# Fitting a minibinder to a helix-turn-helix regulator

How can a small protein cover a surface on which greasy and charged side chains lie side by side? Burying nonpolar groups is generally favourable, but taking water away from a charge is costly unless a suitable partner replaces it. The target here, a helix-turn-helix transcriptional regulator from Stenotrophomonas, poses this problem to a minibinder of 93 residues.

Target sequence: MDMEVGTLSARIRFARVSSGLSQTELAKALGVNRATVGHWEREDGFSPTVDHLLDMARVMNVSMSWLAAGEDMKPSSEAGGTRSNLEARMVALSKHLPTPFLLHVVALMESAETYI

Starting binder: SNMSVEEMRARLEAIKAFIEDSLANDPYLTEEERKNLQTMKAKVEQLLGSLDEIEAGGLSEEEREALETPAENQVIDLEYVVGMKKKKQAANQ

This is the structural model for those sequences.
Amino acid sequence: MDMEVGTLSARIRFARVSSGLSQTELAKALGVNRATVGHWEREDGFSPTVDHLLDMARVMNVSMSWLAAGEDMKPSSEAGGTRSNLEARMVALSKHLPTPFLLHVVALMESAETYI
Amino acid sequence: SNMSVEEMRARLEAIKAFIEDSLANDPYLTEEERKNLQTMKAKVEQLLGSLDEIEAGGLSEEEREALETPAENQVIDLEYVVGMKKKKQAANQ
Repeated sequence: MDMEVGTLSARIRFARVSSGLSQTELAKALGVNRATVGHWEREDGFSPTVDHLLDMARVMNVSMSWLAAGEDMKPSSEAGGTRSNLEARMVALSKHLPTPFLLHVVALMESAETYI
Repeated sequence: SNMSVEEMRARLEAIKAFIEDSLANDPYLTEEERKNLQTMKAKVEQLLGSLDEIEAGGLSEEEREALETPAENQVIDLEYVVGMKKKKQAANQ
């Protein structure tokens, strides 16, 4: 998806409508209440979890980078990329994330650190 | 609701006309955008069918509301996306 759409909530709504889905239909596909989808599509609503964003990207057939950050960054298909490459992609994806979403991403990374 | 069936139909027909014009005449459509427009057109046709069912009568009040409210919301959604696509088309000129 190469369409420029400003906020995460606006991109979710844009992708959903472009996929021909009602809020109820998207909610059923994700296993959440319609009201939850409604909250995600409002600027004053809670952000989706990373898992829900991944599921939305699959269901609506959009890239995760466009959905999360508004920029379509193709994943590298070369020999699995190096750690440095992955770190650079994480920085690029994070540049346009709303602050509340960044807090969730940081929290996830901190949680994963306990398993190292 | 804030939108009559007659108004919903008029807006859906306008959305359909925009989509058909874009598919036929927009030289800047990517393959992904073309697929999305075709999907939206199918949704418009489904909604027009729901309006036909409402207008035919024979639905309970509860059944009518179950079709009418989601249709109104989806008209608003489709206009949102069409508005954005119109802005992109204008920028490409």

All the structures and binding outcomes that follow are computational estimates, and none has been measured.

One target helix displays nonpolar Ala10, Phe14 and Val17 beside positively charged Arg13 and Arg16. A more polar stretch follows, from Ser18 to Glu25. The binder lays its third helix mainly along the mixed patch and its second along the polar stretch. Each trial makes one swap in the incumbent, the best binder so far, and is judged against it.

## The second helix at the edge of the site

What does Glu32Val do in the binder's second helix? It leaves predicted binding about the same, so the starting design remains the incumbent. The glutamate only grazes the target's Met1 and Asn61, and valine finds no lasting partner, which suggests that little is at stake here.

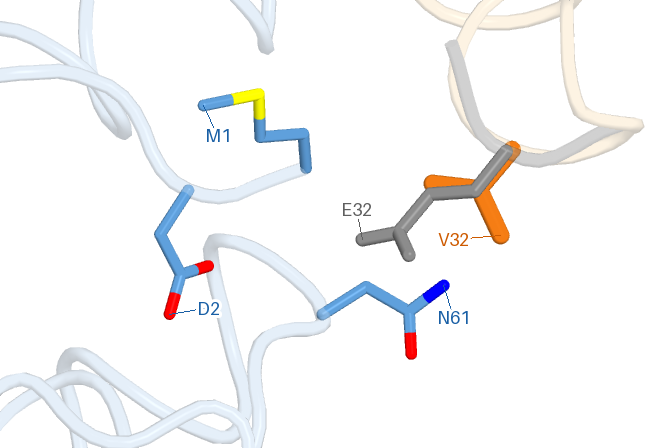
Glu32Val is shown with target Met1, Asp2 and Asn61, the old side chain in gray, the new one in orange and the target residues in blue. Only one of the repeated predictions is pictured each time, with dashes for its possible hydrogen bonds; the text counts only contacts that most of the models share.

How does Glu33Trp fare, one position along? The modelled interface improves, and this variant becomes the incumbent. The glutamate has no consistent contact with the target, whereas tryptophan rests against target Phe14. The binder's Tyr80 gives up its own contact with that ring, but the broad indole surface probably more than compensates.

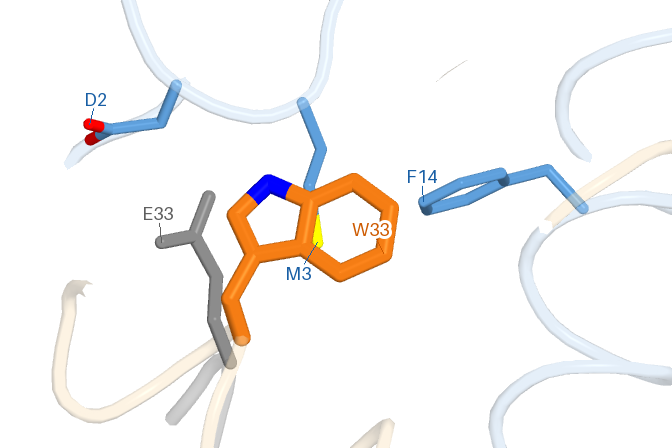
Glu33Trp is shown with target Asp2, Met3 and Phe14.

## The third helix and the mixed patch

What follows from Tyr80Gly in the third helix? The variant is a far poorer predicted binder and is set aside. In the incumbent, Tyr80 lies against target Arg13; with glycine, the binder cannot be placed reliably on the target. Glycine removes the side chain and also tends to loosen helices, and either effect could contribute.

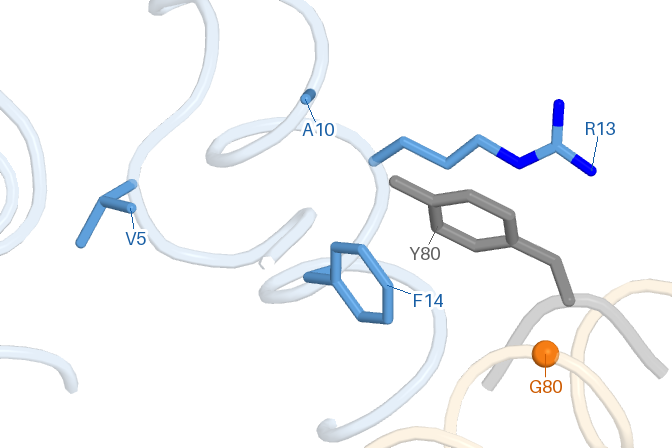
Tyr80Gly is shown with target Val5, Ala10, Arg13 and Phe14.

And Val81Lys, next door? The modelled interface deteriorates sharply, so valine stays. It nestles against the target's Phe14 and Val17, while the lysine variant has no convincing bound arrangement. A long, charged side chain is probably ill suited to this nonpolar spot, especially with the target's arginines nearby.

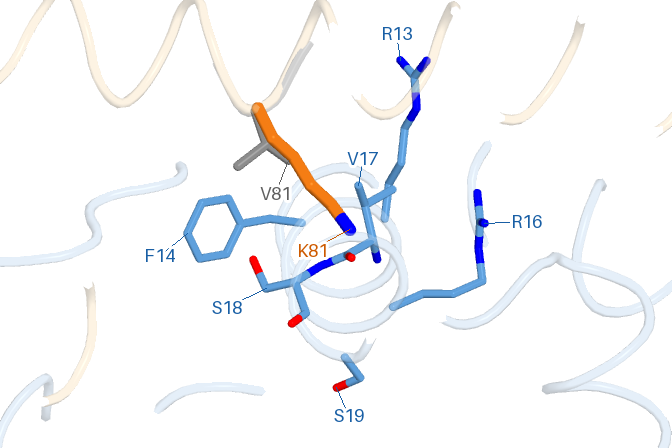
Val81Lys is overlaid on the earlier complex, with target Arg13, Phe14, Arg16 and Val17 among the residues drawn.

What happens when Tyr80Phe removes only a hydroxyl group? The swap is predicted to impair binding and is not kept. Phenylalanine touches target Ala10 and Phe14 as well as the Arg13 that tyrosine meets, so the contacts do not explain the loss. Touching more residues need not mean fitting them better.

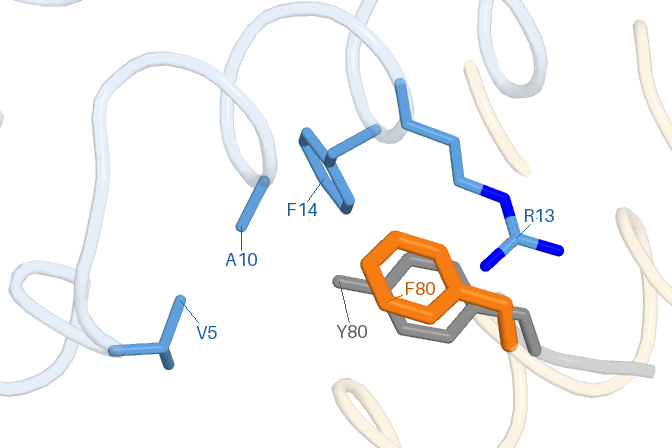
Tyr80Phe appears beside target Val5, Ala10, Arg13 and Phe14.

How does the polar, flexible side chain of Tyr80Gln compare? It makes a much poorer predicted binder, and the incumbent stands. Tyrosine's contact with target Arg13 gives way to a complex too uncertain to interpret. Glutamine can form hydrogen bonds but has no aromatic face, which suggests that polarity alone is insufficient here.

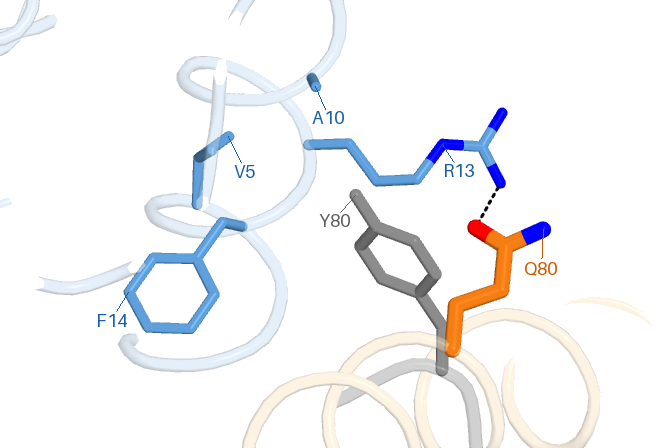
Tyr80Gln is drawn with target Val5, Ala10, Arg13 and Phe14.

What about Asp77Glu, which keeps the charge and adds a methylene group? The modelled interface deteriorates severely, and aspartate is retained. The binder's Asp77 forms salt bridges with target Arg13 and Arg16 while touching Val17, but the glutamate version finds no dependable placement. The likely lesson is that these charge pairs depend on exactly where the carboxylate sits.

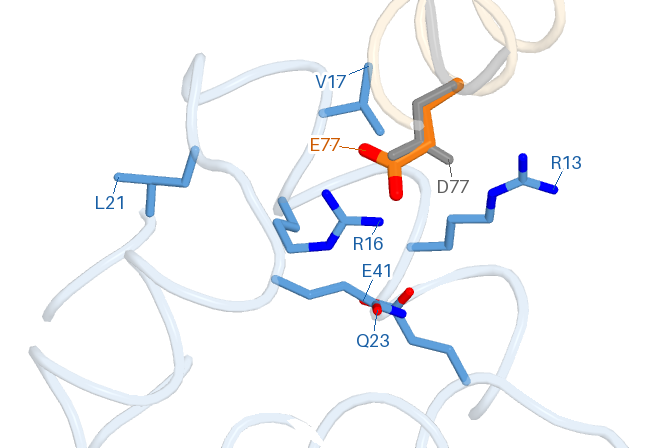
Asp77Glu is overlaid on the earlier complex, with target residues including Arg13, Arg16 and Val17.

How does the site respond to Tyr80Trp? The variant is a far better predicted binder and becomes the incumbent, carrying Trp33 with it. Where tyrosine meets only target Arg13, tryptophan spans Ala10, Arg13 and Phe14, and the binder's Leu78 gains contact with target Val17.

An indole can cover nonpolar groups while offering an electron-rich face to arginine. Since phenylalanine reaches the same target residues and fares worse than tyrosine, the advantage presumably lies in how fully the larger ring system covers them.

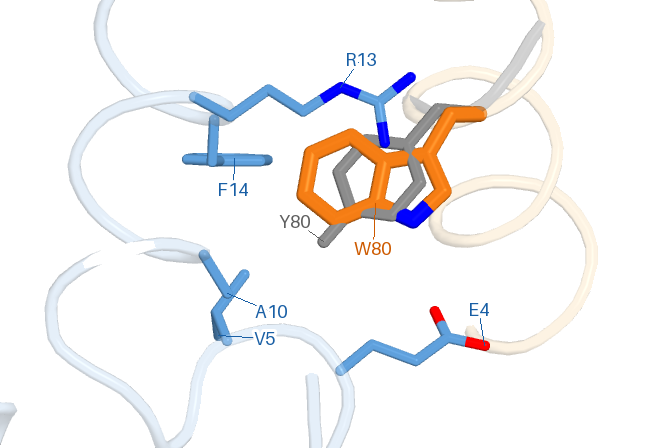
Tyr80Trp is shown with target Glu4, Val5, Ala10, Arg13 and Phe14, the old binder superimposed on the new complex.

## Along both contact helices

Does Gln46Leu alter anything in the second helix? Predicted binding is essentially unchanged, and the swap is not adopted. Neither side chain engages the target consistently. The binder's Trp80 picks up a contact with target Glu4, without evident benefit.

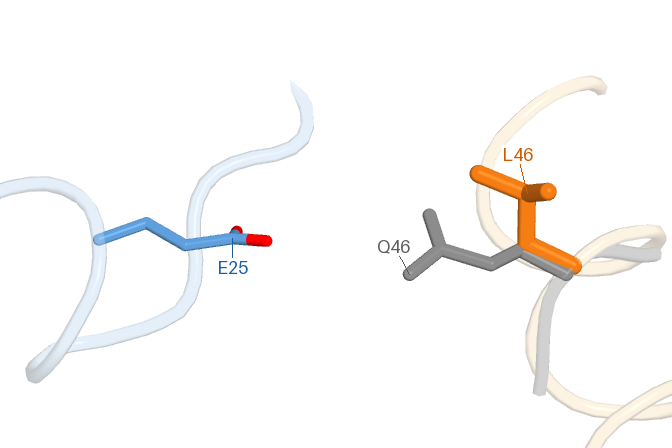
Gln46Leu is shown with target Glu25.

What comes of Met84Phe, farther along the third helix? The modelled interface holds level, so methionine stays. It touches the target's Glu4, Val5 and Phe14, and phenylalanine preserves the contacts with Val5 and Phe14. Either sizeable nonpolar side chain seems able to span that pair, and the Glu4 contact looks dispensable.

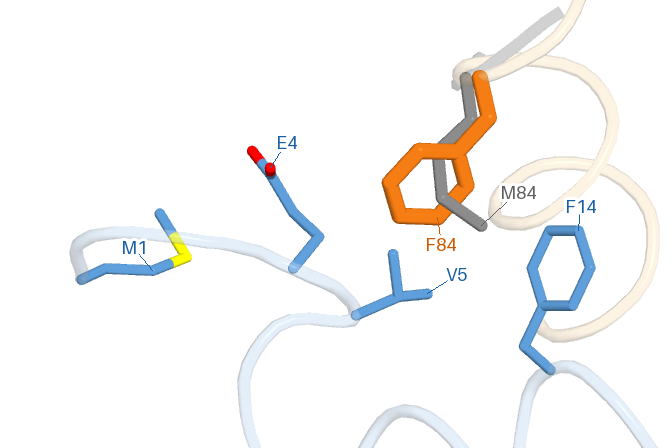
Met84Phe is shown with target Met1, Glu4, Val5 and Phe14.

What is the effect of Gln74Val, earlier in the same helix? It is predicted to impair binding greatly and is dropped. Glutamine leans on Ser22 in a target loop, whereas valine has no regular partner, and the binder's Leu78 also loses touch with target Val17. The shorter, branched side chain probably cannot reach the loop, and it is generally less at home in a helix.

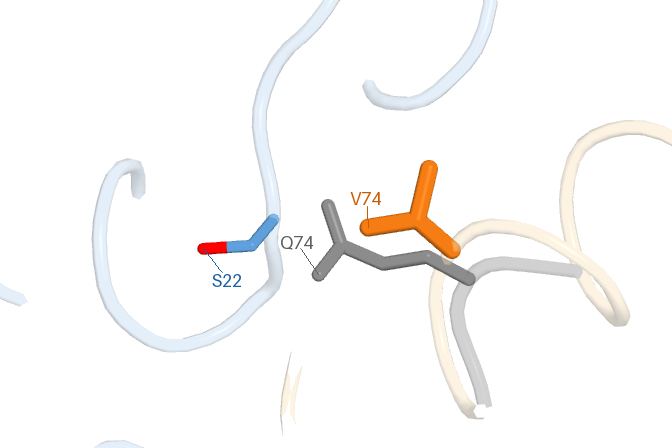
Gln74Val appears with target Ser22.

Back in the second helix, does removing a charge through Glu32Gln matter? Predicted binding scarcely moves, and the incumbent is unchanged. Neither residue maintains contact with the target in this comparison. Together with the valine result, this suggests a tolerant position.

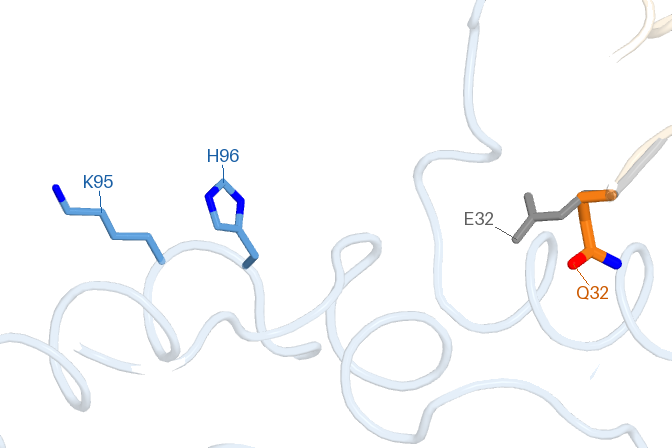
Glu32Gln is drawn with target Lys95 and His96.

How does Asp77Trp, an aromatic ring for an acid, turn out? The modelled interface deteriorates drastically, and aspartate again stays. The swap removes the carboxylate that pairs with target Arg13 and Arg16, and no trustworthy complex emerges. Taken with the glutamate trial, it suggests that this position needs both negative charge and a short side chain.

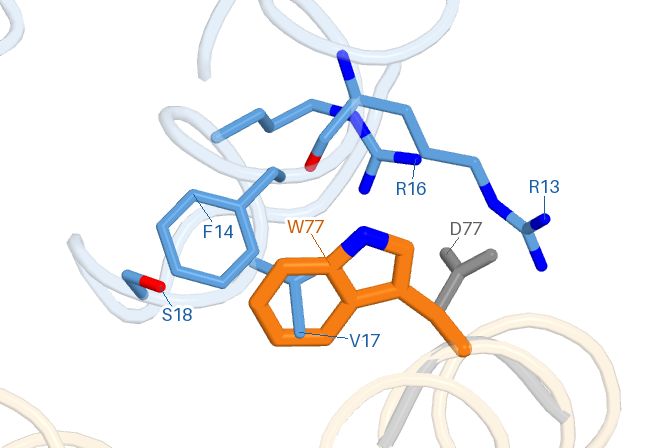
Asp77Trp is overlaid on the earlier complex beside target Arg13, Phe14, Arg16, Val17 and Ser18.

Where does Met84Thr leave the design? It yields a far poorer predicted binder and is discarded. Threonine still touches target Phe14 but loses methionine's contacts with Glu4 and Val5. Because phenylalanine also gives up Glu4 at no apparent cost, the likelier cause is that small, polar threonine falls short of target Val5 and buries less nonpolar surface.

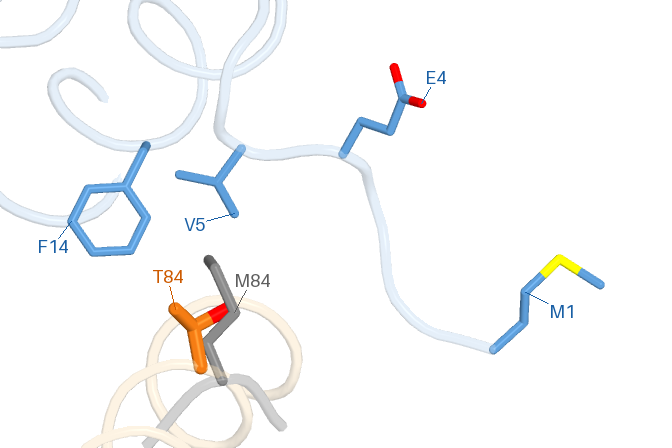
Met84Thr appears beside target Met1, Glu4, Val5 and Phe14.

What if Ile76Asp adds an acid to the third helix? The variant is a comparable predicted binder and is not carried forward. Both side chains merely brush target Arg13, so a nearby opposite charge does not guarantee a salt bridge. Binder Leu78 loses its contact with target Val17 here too, which suggests that this loss alone does not account for the Gln74Val result.

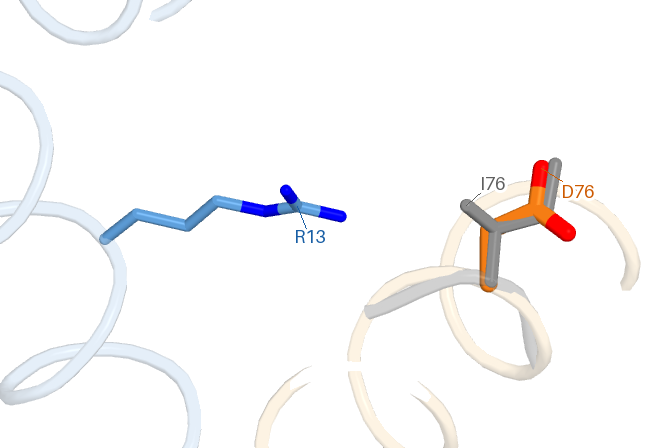
Ile76Asp is shown with target Arg13, the old binder superimposed on the new complex.

What does a ring do at position 81, in Val81Tyr? It is predicted to impair binding severely, so valine remains. The compact fit against target Phe14 and Val17 is replaced by an ill-defined complex. Lysine and tyrosine are both longer and more polar than valine, so their results point to a tight, nonpolar space.

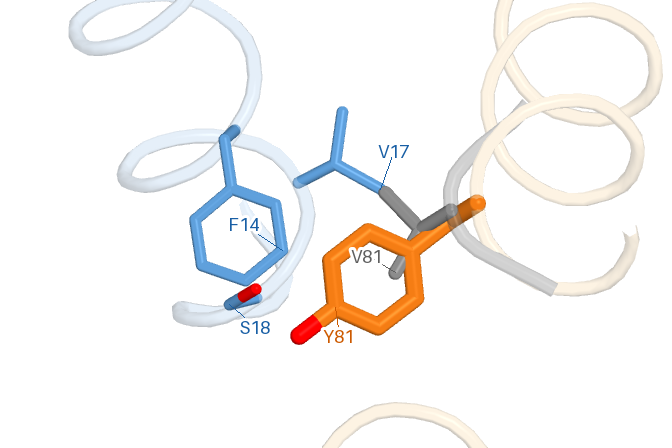
Val81Tyr is overlaid on the earlier complex with target Phe14, Val17 and Ser18.

## Facing the polar stretch

How does Asn36His perform in the second helix? The modelled interface is about as good as before, and asparagine stays. Histidine preserves the contact with target Ser18 and adds one with Phe14. That ring already meets the binder's Trp33, Trp80, Val81 and Met84, so perhaps little is left to gain there.

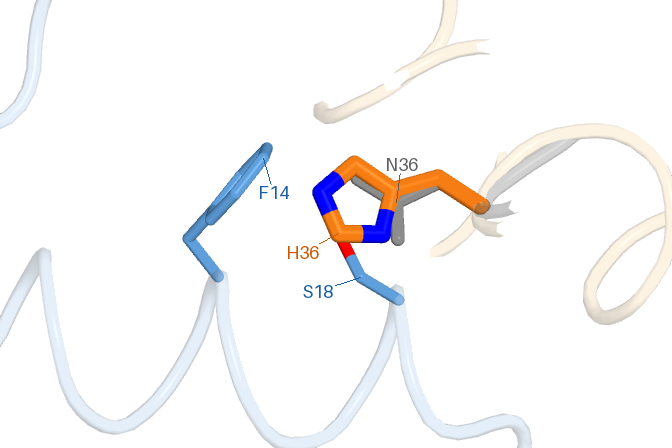
Asn36His is shown with target Phe14 and Ser18.

What does Pro70Glu bring to the third helix? It is predicted to improve binding, and the variant becomes the incumbent. Proline has no sustained contact with the target, while glutamate forms a hydrogen bond to target Thr24. This bond plausibly extends the interface, although replacing proline may also ease the helix, and the swap cannot separate the two effects.

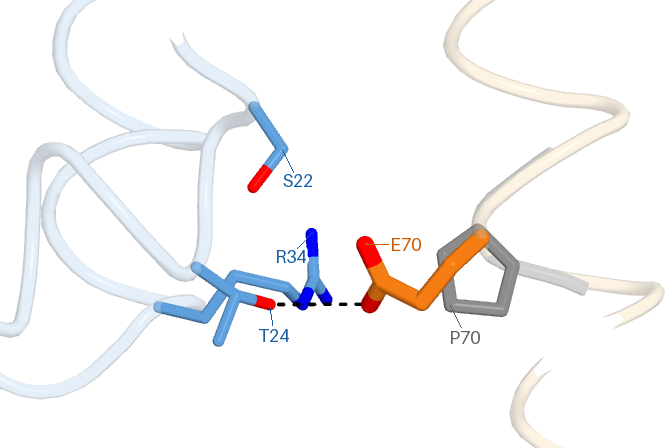
Pro70Glu is drawn with target Ser22, Thr24 and Arg34.

## The interface as a whole

The best design overall carries Glu33Trp/Pro70Glu/Tyr80Trp. It is a far better predicted binder than the start, and its interface is modelled with confidence.

Final binder: SNMSVEEMRARLEAIKAFIEDSLANDPYLTEEWRKNLQTMKAKVEQLLGSLDEIEAGGLSEEEREALETEAENQVIDLEWVVGMKKKKQAANQ

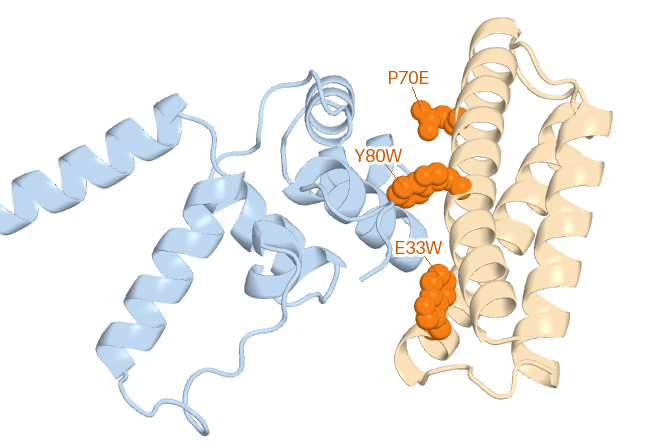
The whole final complex has the target in pale blue and the binder in pale orange, with side chains that differ from the start as orange spheres.

What, then, does this target want from a binder? The predictions favor a third helix closely matched to the mixed patch. Binder Asp77 supplies a short acid for target Arg13 and Arg16, and Trp80 spreads a large aromatic face over target Ala10, Arg13 and Phe14. Compact, nonpolar Val81 suits target Phe14 and Val17, while binder position 84 needs a nonpolar side chain, methionine or phenylalanine, that reaches both Val5 and Phe14 on the target.

Around this core, the predictions favor binder Trp33 against target Phe14, Gln74 reaching target Ser22, and Glu70 hydrogen bonding to target Thr24. The binder's Asn36, Thr39 and Met40 cover target Ser18 and Ser19, and its Lys43 bonds to the backbone of target Gly20 and pairs with Glu25, though of these only position 36 is varied.

The swaps to avoid, on this computed evidence, are those that lengthen or remove the acid at binder position 77, shrink or remove the ring at 80, put a long or bulky residue at 81, or place a short, branched one at 74 or 84. The swaps tried at 32, 46 and 76, which hardly engage the target, make little predicted difference.